# Designing a minibinder against a bacterial tRNA-specific adenosine deaminase

Target sequence: MEKYFIEQALLQSNKARSIDEVPIGALIVKDNKIIATAYNKKEKNKNPLGHAELIAIKKACKKLRSWRLNGCSIYVTLEPCSMCLSAIIQARIDNVYFGASDPKSGACGGLFNLLDQKGFNHYPNIKNLKIDACSTILKDYFKSKRNNSK

Starting minibinder: GEEEEEEEEKKRKKKAATAAHFAAFKALMAEKRAVEAKLGPSEEIDEFFDSLSDELTQILIEEQEKILQ

Structure prediction before any mutation:
């Protein structure tokens, strides 16, 4: 099931790429069912909060009519940054699965590990699925942006 | 054999469903750009088109489940 869900998140990331956004996709799962999907919209909406994870969380909370997402898992193609991981903690999400590590901004071990800090009210389980396609789509995207400037 | 042909048919159906999904998504985004050109971008326009994209995603999920049966 992990492979199926991360592949669906990757499909969302391809939607972002098709509209010239950084190709990051996310989804929220409860009871083995996808209840929310999202893709990155930061540039298009001119919104620094336009991360796929935050959009997915907002949709899931609306669908469940709750700010709490206990029993939910989030699947995201790129390691969450500290902003998104903090939102995941606030939402009480049980599990975080990500496809690719982010050494520049990842808060789940890539740049640093936010969960090394004690005192949070909730600690999600974290798993890096190490999905090559999630890394490749990002590398290809940024390569194409660099080449177009020349 | 028959089993190999069935598996190849499932792969063709999955590829076709995915291609149709992205074609529909691109058409939806073209409609969104046309609306934004007339009215200007807004959160309401974004939410409306996002809800339609979510319906497209749900249709694809259901189609993939049928193919696996």
């Amino acid at each position: 099931m992990e492979k199926y869900f991360i592949e669906q998140a990757l499909l969302q990331s391809n939607k972002a790429r098709s509209i010239d956004e950084v190709p990051i996709g996310a989804l929220i799962v409860k009871d083995n069912k996808i209840i929310a999907t999202a893709y990155n919209k930061k540039e298009k909406n001119k919104n620094p909060l336009g991360h796929a994870e935050l959009i997915a969380i907002k949709k899931a909370c609306k669908k469940l009519r709750s700010w709490r997402l206990n029993g939910c898992s989030i699947y995201v193609t790129l390691e969450p940054c500290s902003m998104c991981l903090s939102a995941i903690i606030q939402a009480r999400i049980d599990n975080v699965y990500f496809g690719a590590s982010d050494p520049k901004s990842g808060a789940c071990g890539g740049l640093f590990n936010l969960l090394d800090q004690k005192g949070f009210n909730h600690y999600p389980n974290i798993k890096n699925l190490k999905i090559d396609a999630c890394s490749t789509i990002l590398k290809d995207y940024f390569k194409s942006k660099r080449n177009n400037s020349k | 054999g028959e089993e190999e042909e069935e598996e190849e048919e499932k792969k063709r159906k999955k590829k076709a469903a995915t291609a149709a999904h992205f074609a529909a998504f691109k058409a939806l985004m073209a409609e969104k750009r046309a609306v934004e050109a007339k009215l200007g971008p807004s959160e309401e326009i974004d939410e409306f088109f996002d809800s339609l994209s979510d319906e497209l995603t749900q249709i694809l999920i259901e189609e993939q489940e049928k193919i696996l049966q």

All structures and binding effects described here are predicted by computation, and none has been measured in the laboratory.

## The helical face around target L11 and K15

Problem 1. The starting design is the current lead. What does F22N+E47R do to it?

Solution. The pair is predicted to be damaging. F22, on the binder's first helix, rests against target L11, N14 and K15, while E47, on the second, has no lasting contact. The candidate cannot be placed reliably on the target. Trading a broad nonpolar ring for a small amide is a plausible cause, though the charge reversal may contribute.

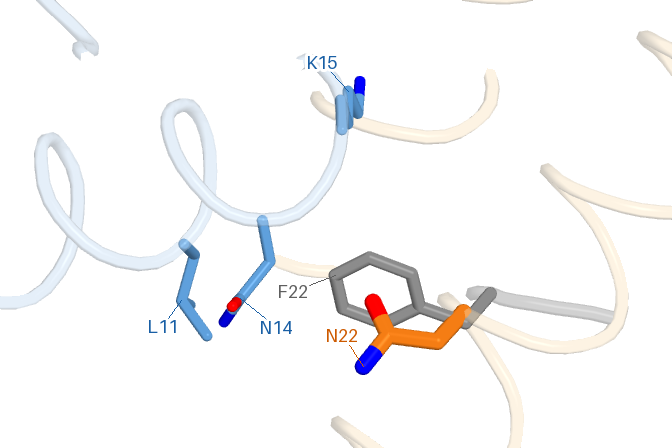
F22N beside target L11, N14 and K15, with the old side chain gray, the new one orange and target residues blue. Here and below, any dashes link polar atoms that lie close in one sampled model; some don't hold up in repeat predictions, and the text doesn't count them.

Problem 2. How does F22S+D54Q+Q64E compare with the starting design?

Solution. It is predicted to be damaging, and its position on the target is uncertain. Serine removes the ring at 22. On the second helix, glutamine removes the charge that pairs D54 with target K59, and glutamate removes the donor group from Q64, which hydrogen-bonds to target Q8. Any of these could matter.

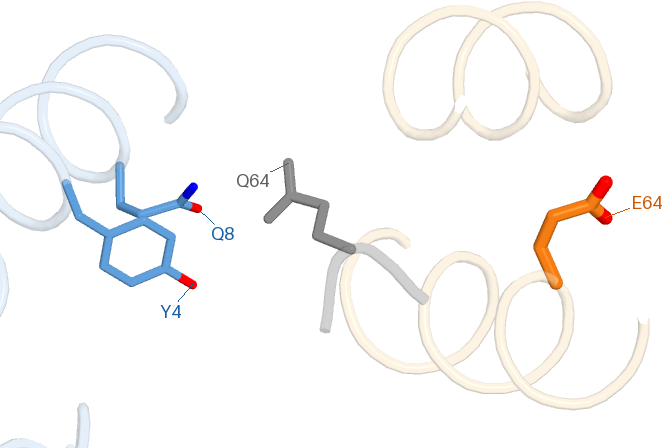
Q64E near target Y4 and Q8, with the candidate laid onto the earlier design's pose.

Problem 3. What follows from T18N+S53D+E63A?

Solution. This combination is predicted to be strongly advantageous and becomes the current lead. On the second helix, S53's hydrogen bond to target K15 gives way to a salt bridge from D53, a natural match for lysine's positive charge. On the first, N18 meets target L11, where T18 had no steady partner. Position 63 makes no lasting contact before or after.

Elsewhere, binder K14 gains a salt bridge to target E7, and binder Q64 and L68 settle against target Y4. The new charge pair at 53 is an appealing explanation, but the edits share the credit.

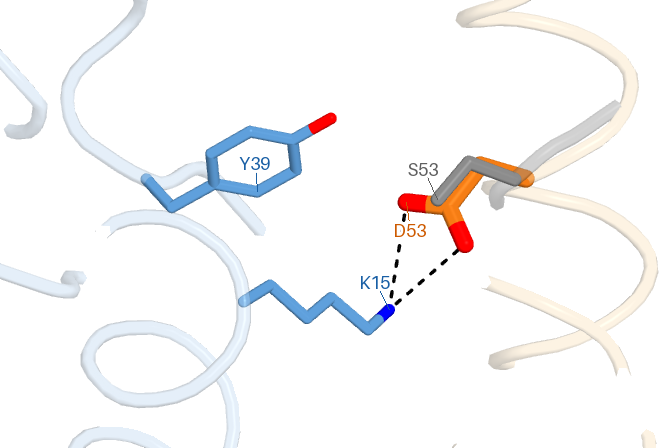
S53D with target K15 and Y39.

Problem 4. Starting from this lead, what is the effect of H21D+F25E+I61Y?

Solution. The prediction is severely damaging, with no dependable binding arrangement. In the lead's first helix, H21 lies against target K15 and hydrogen-bonds to it, and F25 covers target K15, I19 and Y39. Acids might seem suited to a lysine, but they probably cover its hydrocarbon stem and nonpolar neighbours poorly. Tyrosine also adds bulk on the second helix, where I61 meets target I34.

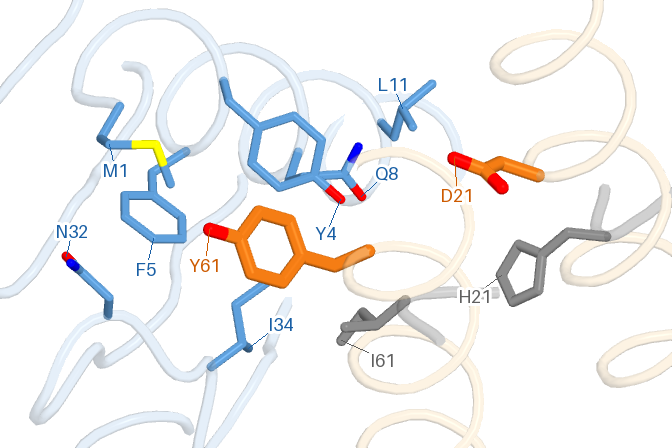
I61Y and H21D, with target residues including Y4, Q8, L11 and I34.

Problem 5. How does the lead respond to D53L+I61F?

Solution. These edits are predicted to be severely damaging, leaving the binder's placement unresolved. Leucine cannot reproduce D53's salt bridge with target K15, and phenylalanine puts a rigid ring where I61 fits against target I34. Lost charge pairing, crowding or both could be responsible.

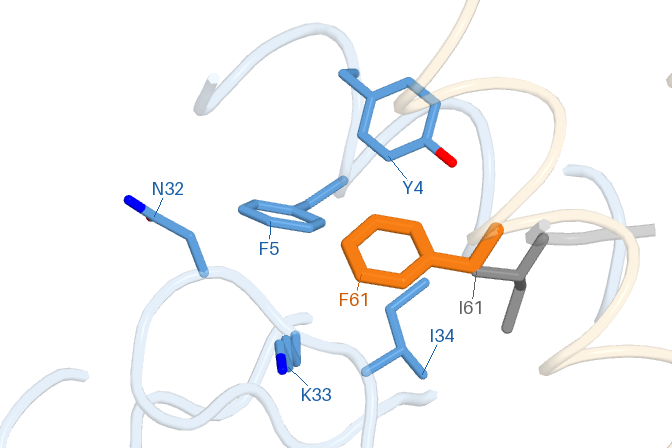
I61F among target Y4, F5, N32, K33 and I34.

Problem 6. What happens with A17L+F22M, both on the first helix?

Solution. The pair is predicted to be advantageous, and the candidate takes over as the current lead. F22, which by now lies against target N14, K15 and S18, becomes a methionine touching L11, N14 and K15. Binder H21 also picks up target L11, while binder L60 loses its hold there.

A flexible nonpolar chain may follow this surface better than a ring. Position 17 has no steady contact either way, but leucine could still contribute indirectly.

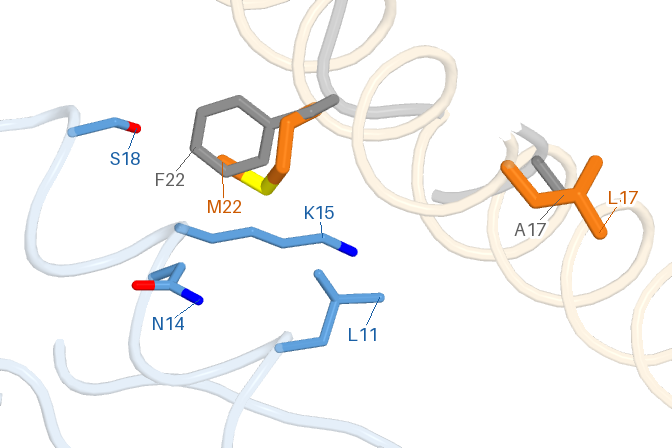
F22M and A17L, with target L11, N14, K15 and S18.

## Where the binder's two helices meet the target

Problem 7. How does D54N+I61A+Q64E fare against the lead carrying M22?

Solution. It is predicted to be highly damaging. Neutral N54 only grazes target T37 and K59, in place of D54's salt bridge to K59. A61 seems too short to reach target I34. E64 keeps its contact with target Y4 and its hydrogen bond to Q8, but loses the hydrogen bond to Y4. Binder D53 also sits less closely against target K15, so the losses run along the second helix.

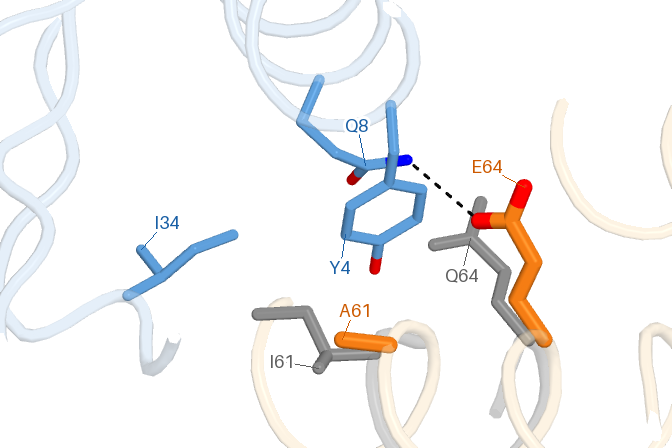
Q64E and I61A with target Y4, Q8 and I34.

Problem 8. What is the result of M22W+D50M+L60R?

Solution. A severely damaging effect is predicted. W22 touches target N14, K15 and S18 but gives up L11, as does binder H21. On the second helix, M50 leans on target K59 without replacing D50's salt bridge to K41. R60 hydrogen-bonds to target Q8, which L60 only brushed, while binder Q64 loses its hydrogen bonds to Y4 and Q8. The new contacts apparently do not make up for the old ones.

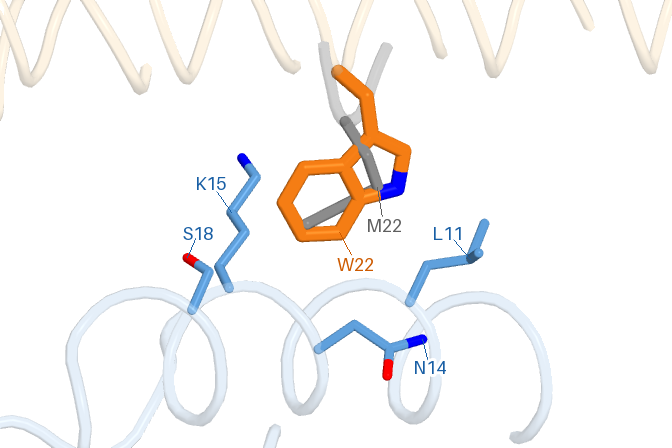
M22W beside target L11, N14, K15 and S18.

Problem 9. Where does M22E+M29S+D53E leave the design?

Solution. The set is predicted to be heavily damaging, and no trustworthy complex emerges. Glutamate at 22 brings a charge to target L11, and serine at 29, further along the first helix, removes the long nonpolar chain that meets target I19. E53 keeps the charge that pairs with target K15 but lengthens its reach. Lost nonpolar coverage is a reasonable guess, and D53E cannot be judged separately.

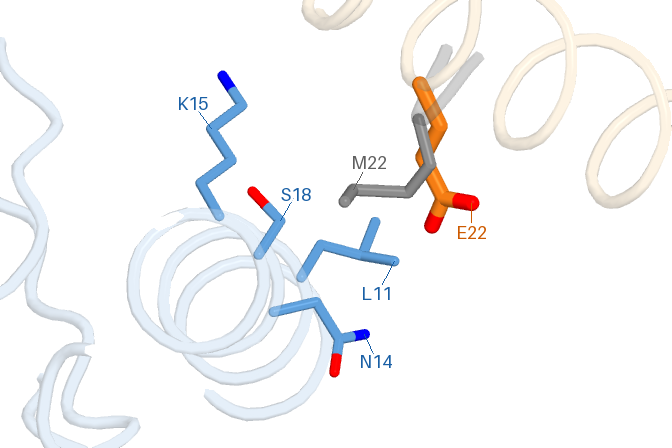
M22E with target L11, N14, K15 and S18.

Problem 10. What does K14M+A24R+S51A do?

Solution. It is predicted to be advantageous, making this candidate the current lead. On the first helix, binder K14 gives up its salt bridge to target E7, and M14 only skims target Y4. Positions 24 and 51 have no steady target contact before or after, and binder H21 loses target L11. The contacts do not explain the gain, although alanine's greater tendency to form helices than serine's could help.

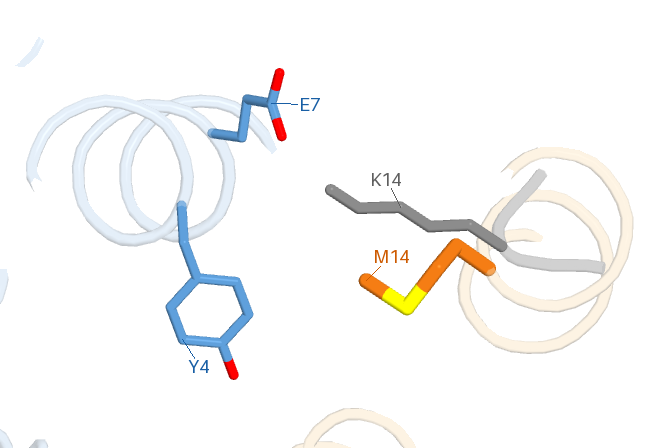
K14M near target Y4 and E7.

## The ends of the second helix, near target K41 and Y4

Problem 11. With those edits carried forward, how does M14L+D50E+Q64Y perform?

Solution. This candidate is predicted to be damaging. L14 loses the faint contact with target Y4. In this lead, D50 pairs with both target K41 and K59, whereas the longer E50 keeps only K41. Y64 lies against target Y4 and Q8 without glutamine's hydrogen bonds.

Binder N18 gains a hydrogen bond to target Q8 and H21 regains L11, but binder D46 loses its salt bridge to K41 and D53 sits less closely against K15. The polar network may depend on side-chain length as well as charge.

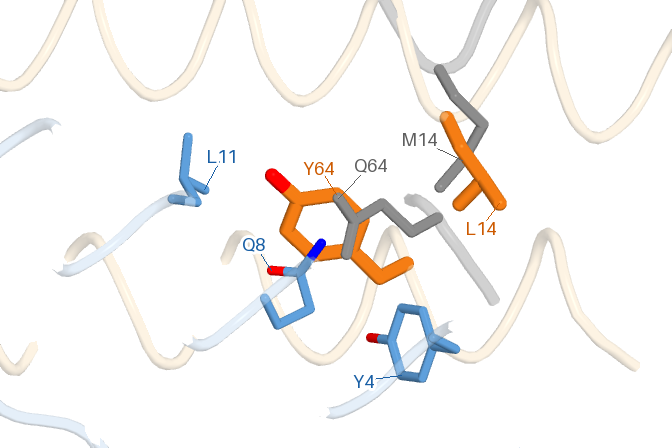
Q64Y and M14L with target Y4, Q8 and L11.

Problem 12. What comes of D46Y+T57H?

Solution. The edits are predicted to be severely damaging, and the docking is uncertain. D46, early in the second helix, forms a salt bridge with K41 in a target loop, which tyrosine cannot do. Mid-helix, T57 hydrogen-bonds to target K15 and nestles against T37, a space that may be too tight for histidine.

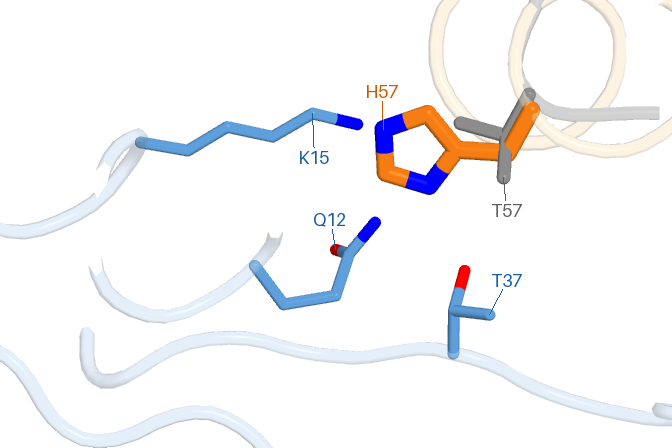
T57H near target Q12, K15 and T37, with the candidate laid onto the earlier design's pose.

Problem 13. How does H21D+D46L compare with the current lead?

Solution. The predicted effect is highly damaging, with no reliable placement. Aspartate removes the ring that H21 lays against target K15, and leucine removes the charge facing target K41. H21D also appears in candidate 4, but never alone, so its own cost remains unknown.

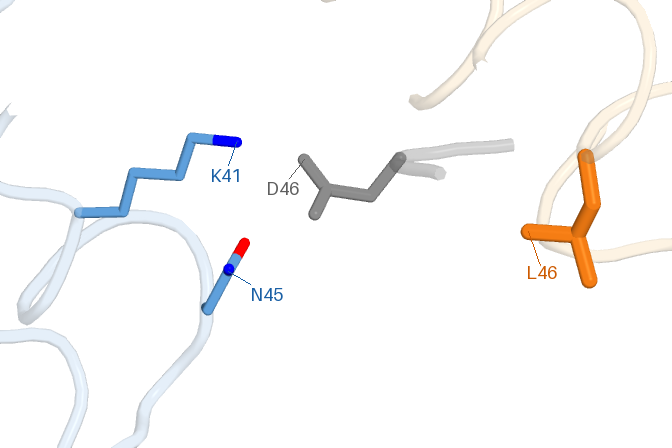
D46L near target K41 and N45, with the candidate laid onto the earlier design's pose.

Problem 14. What is the outcome of D46Q+I61W?

Solution. Together they are predicted to be severely damaging. Q46 is polar but uncharged, and makes only glancing contact with target K41 and N45 in place of the salt bridge. W61 keeps target I34 and adds T37, yet binder T57 loses T37, D50 loses its salt bridge to K59, and D53 loosens against K15. The large ring may displace the helix, though the missing charge could do so too.

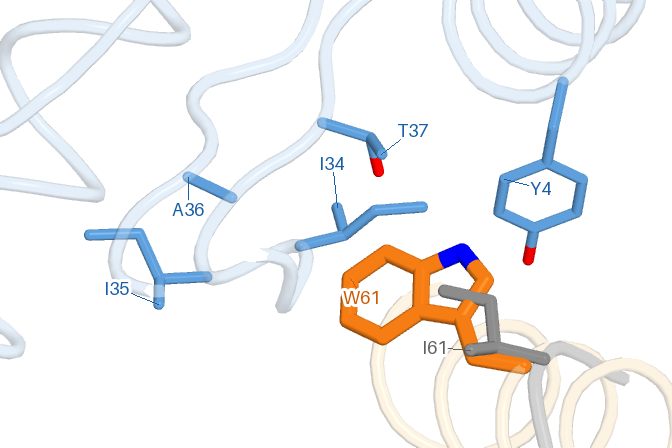
I61W with target Y4, I34, I35, A36 and T37.

Problem 15. What does Q64V+L68Y do at the binder's C-terminal end?

Solution. The pair is predicted to be strongly damaging. V64 still touches target Y4 but cannot make Q64's hydrogen bonds to Y4 and Q8. Y68 loses the contact that L68 has with Y4. Farther away, the salt bridges from binder D46 to target K41 and D50 to K59 disappear, and D53 loosens against K15, suggesting that this end helps position the whole helix.

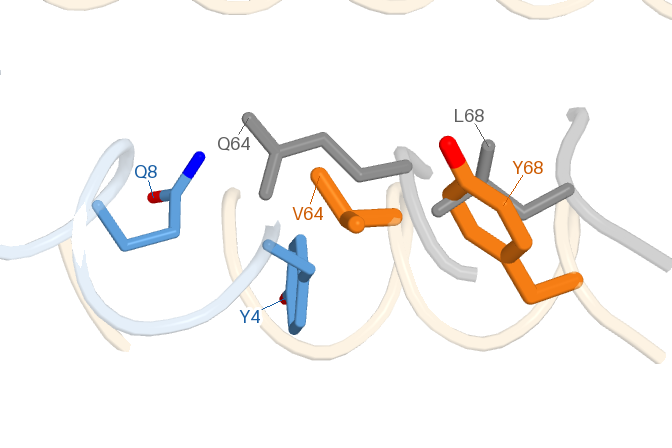
Q64V and L68Y beside target Y4 and Q8.

Problem 16. How does M14L+D46I turn out?

Solution. It is predicted to be severely damaging. L14 has no steady contact, and I46 merely brushes target N45 instead of pairing with K41. Binder D50 also loses target K59, and D53 loosens against K15. Since M14's contact is faint, the lost charge is the likelier cause. Every candidate replacing D46 fares badly, although each carries another edit.

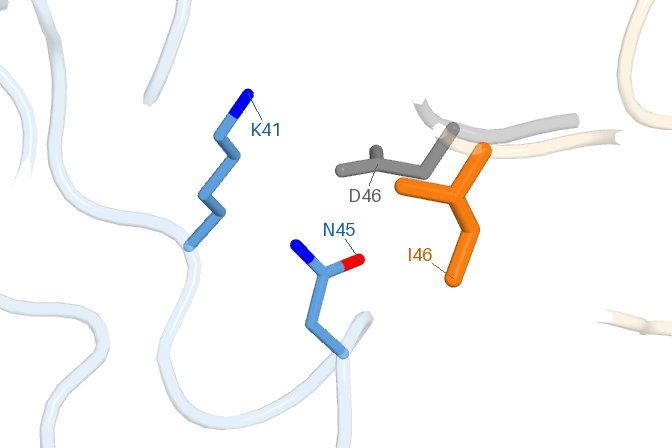
D46I near target K41 and N45.

## What this target wants from a binder

The best design overall is candidate 10, which carries K14M+A17L+T18N+F22M+A24R+S51A+S53D+E63A. Its modelled interface is confident, and the combined edits are predicted to be strongly advantageous relative to the start.

Final minibinder: GEEEEEEEEKKRKMKALNAAHMARFKALMAEKRAVEAKLGPSEEIDEFFDALDDELTQILIEAQEKILQ

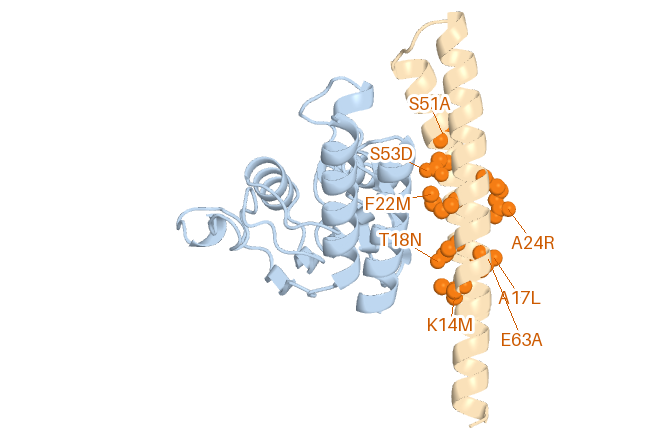
The final complex, with the target pale blue, the binder pale orange and side chains that differ from the start shown as orange spheres.

On the binder's first helix, the predictions favor covering target L11, K15, I19 and Y39 with largely nonpolar side chains: methionine at 22, phenylalanine at 25 and methionine at 29. N18 adds contact with target L11, and H21 offers K15 both a ring and a hydrogen bond.

On the second helix, they favor aspartates facing the target's lysines: D46 toward K41, D50 toward K41 and K59, D53 toward K15 and D54 toward K59. Beyond these, they favor compact T57 between target K15 and T37, isoleucine at 61 against I34, glutamine at 64 to hydrogen-bond with Y4 and Q8, and leucine at 68 against Y4.

The predictions argue against neutralizing or lengthening those aspartates, putting polar residues or tryptophan at 22, placing acids at 21 or 25, using aromatics or alanine at 61, enlarging 57 or 68, and replacing Q64. Because every candidate combines edits, these preferences are inferred from patterns across candidates, and none is established for a single position alone.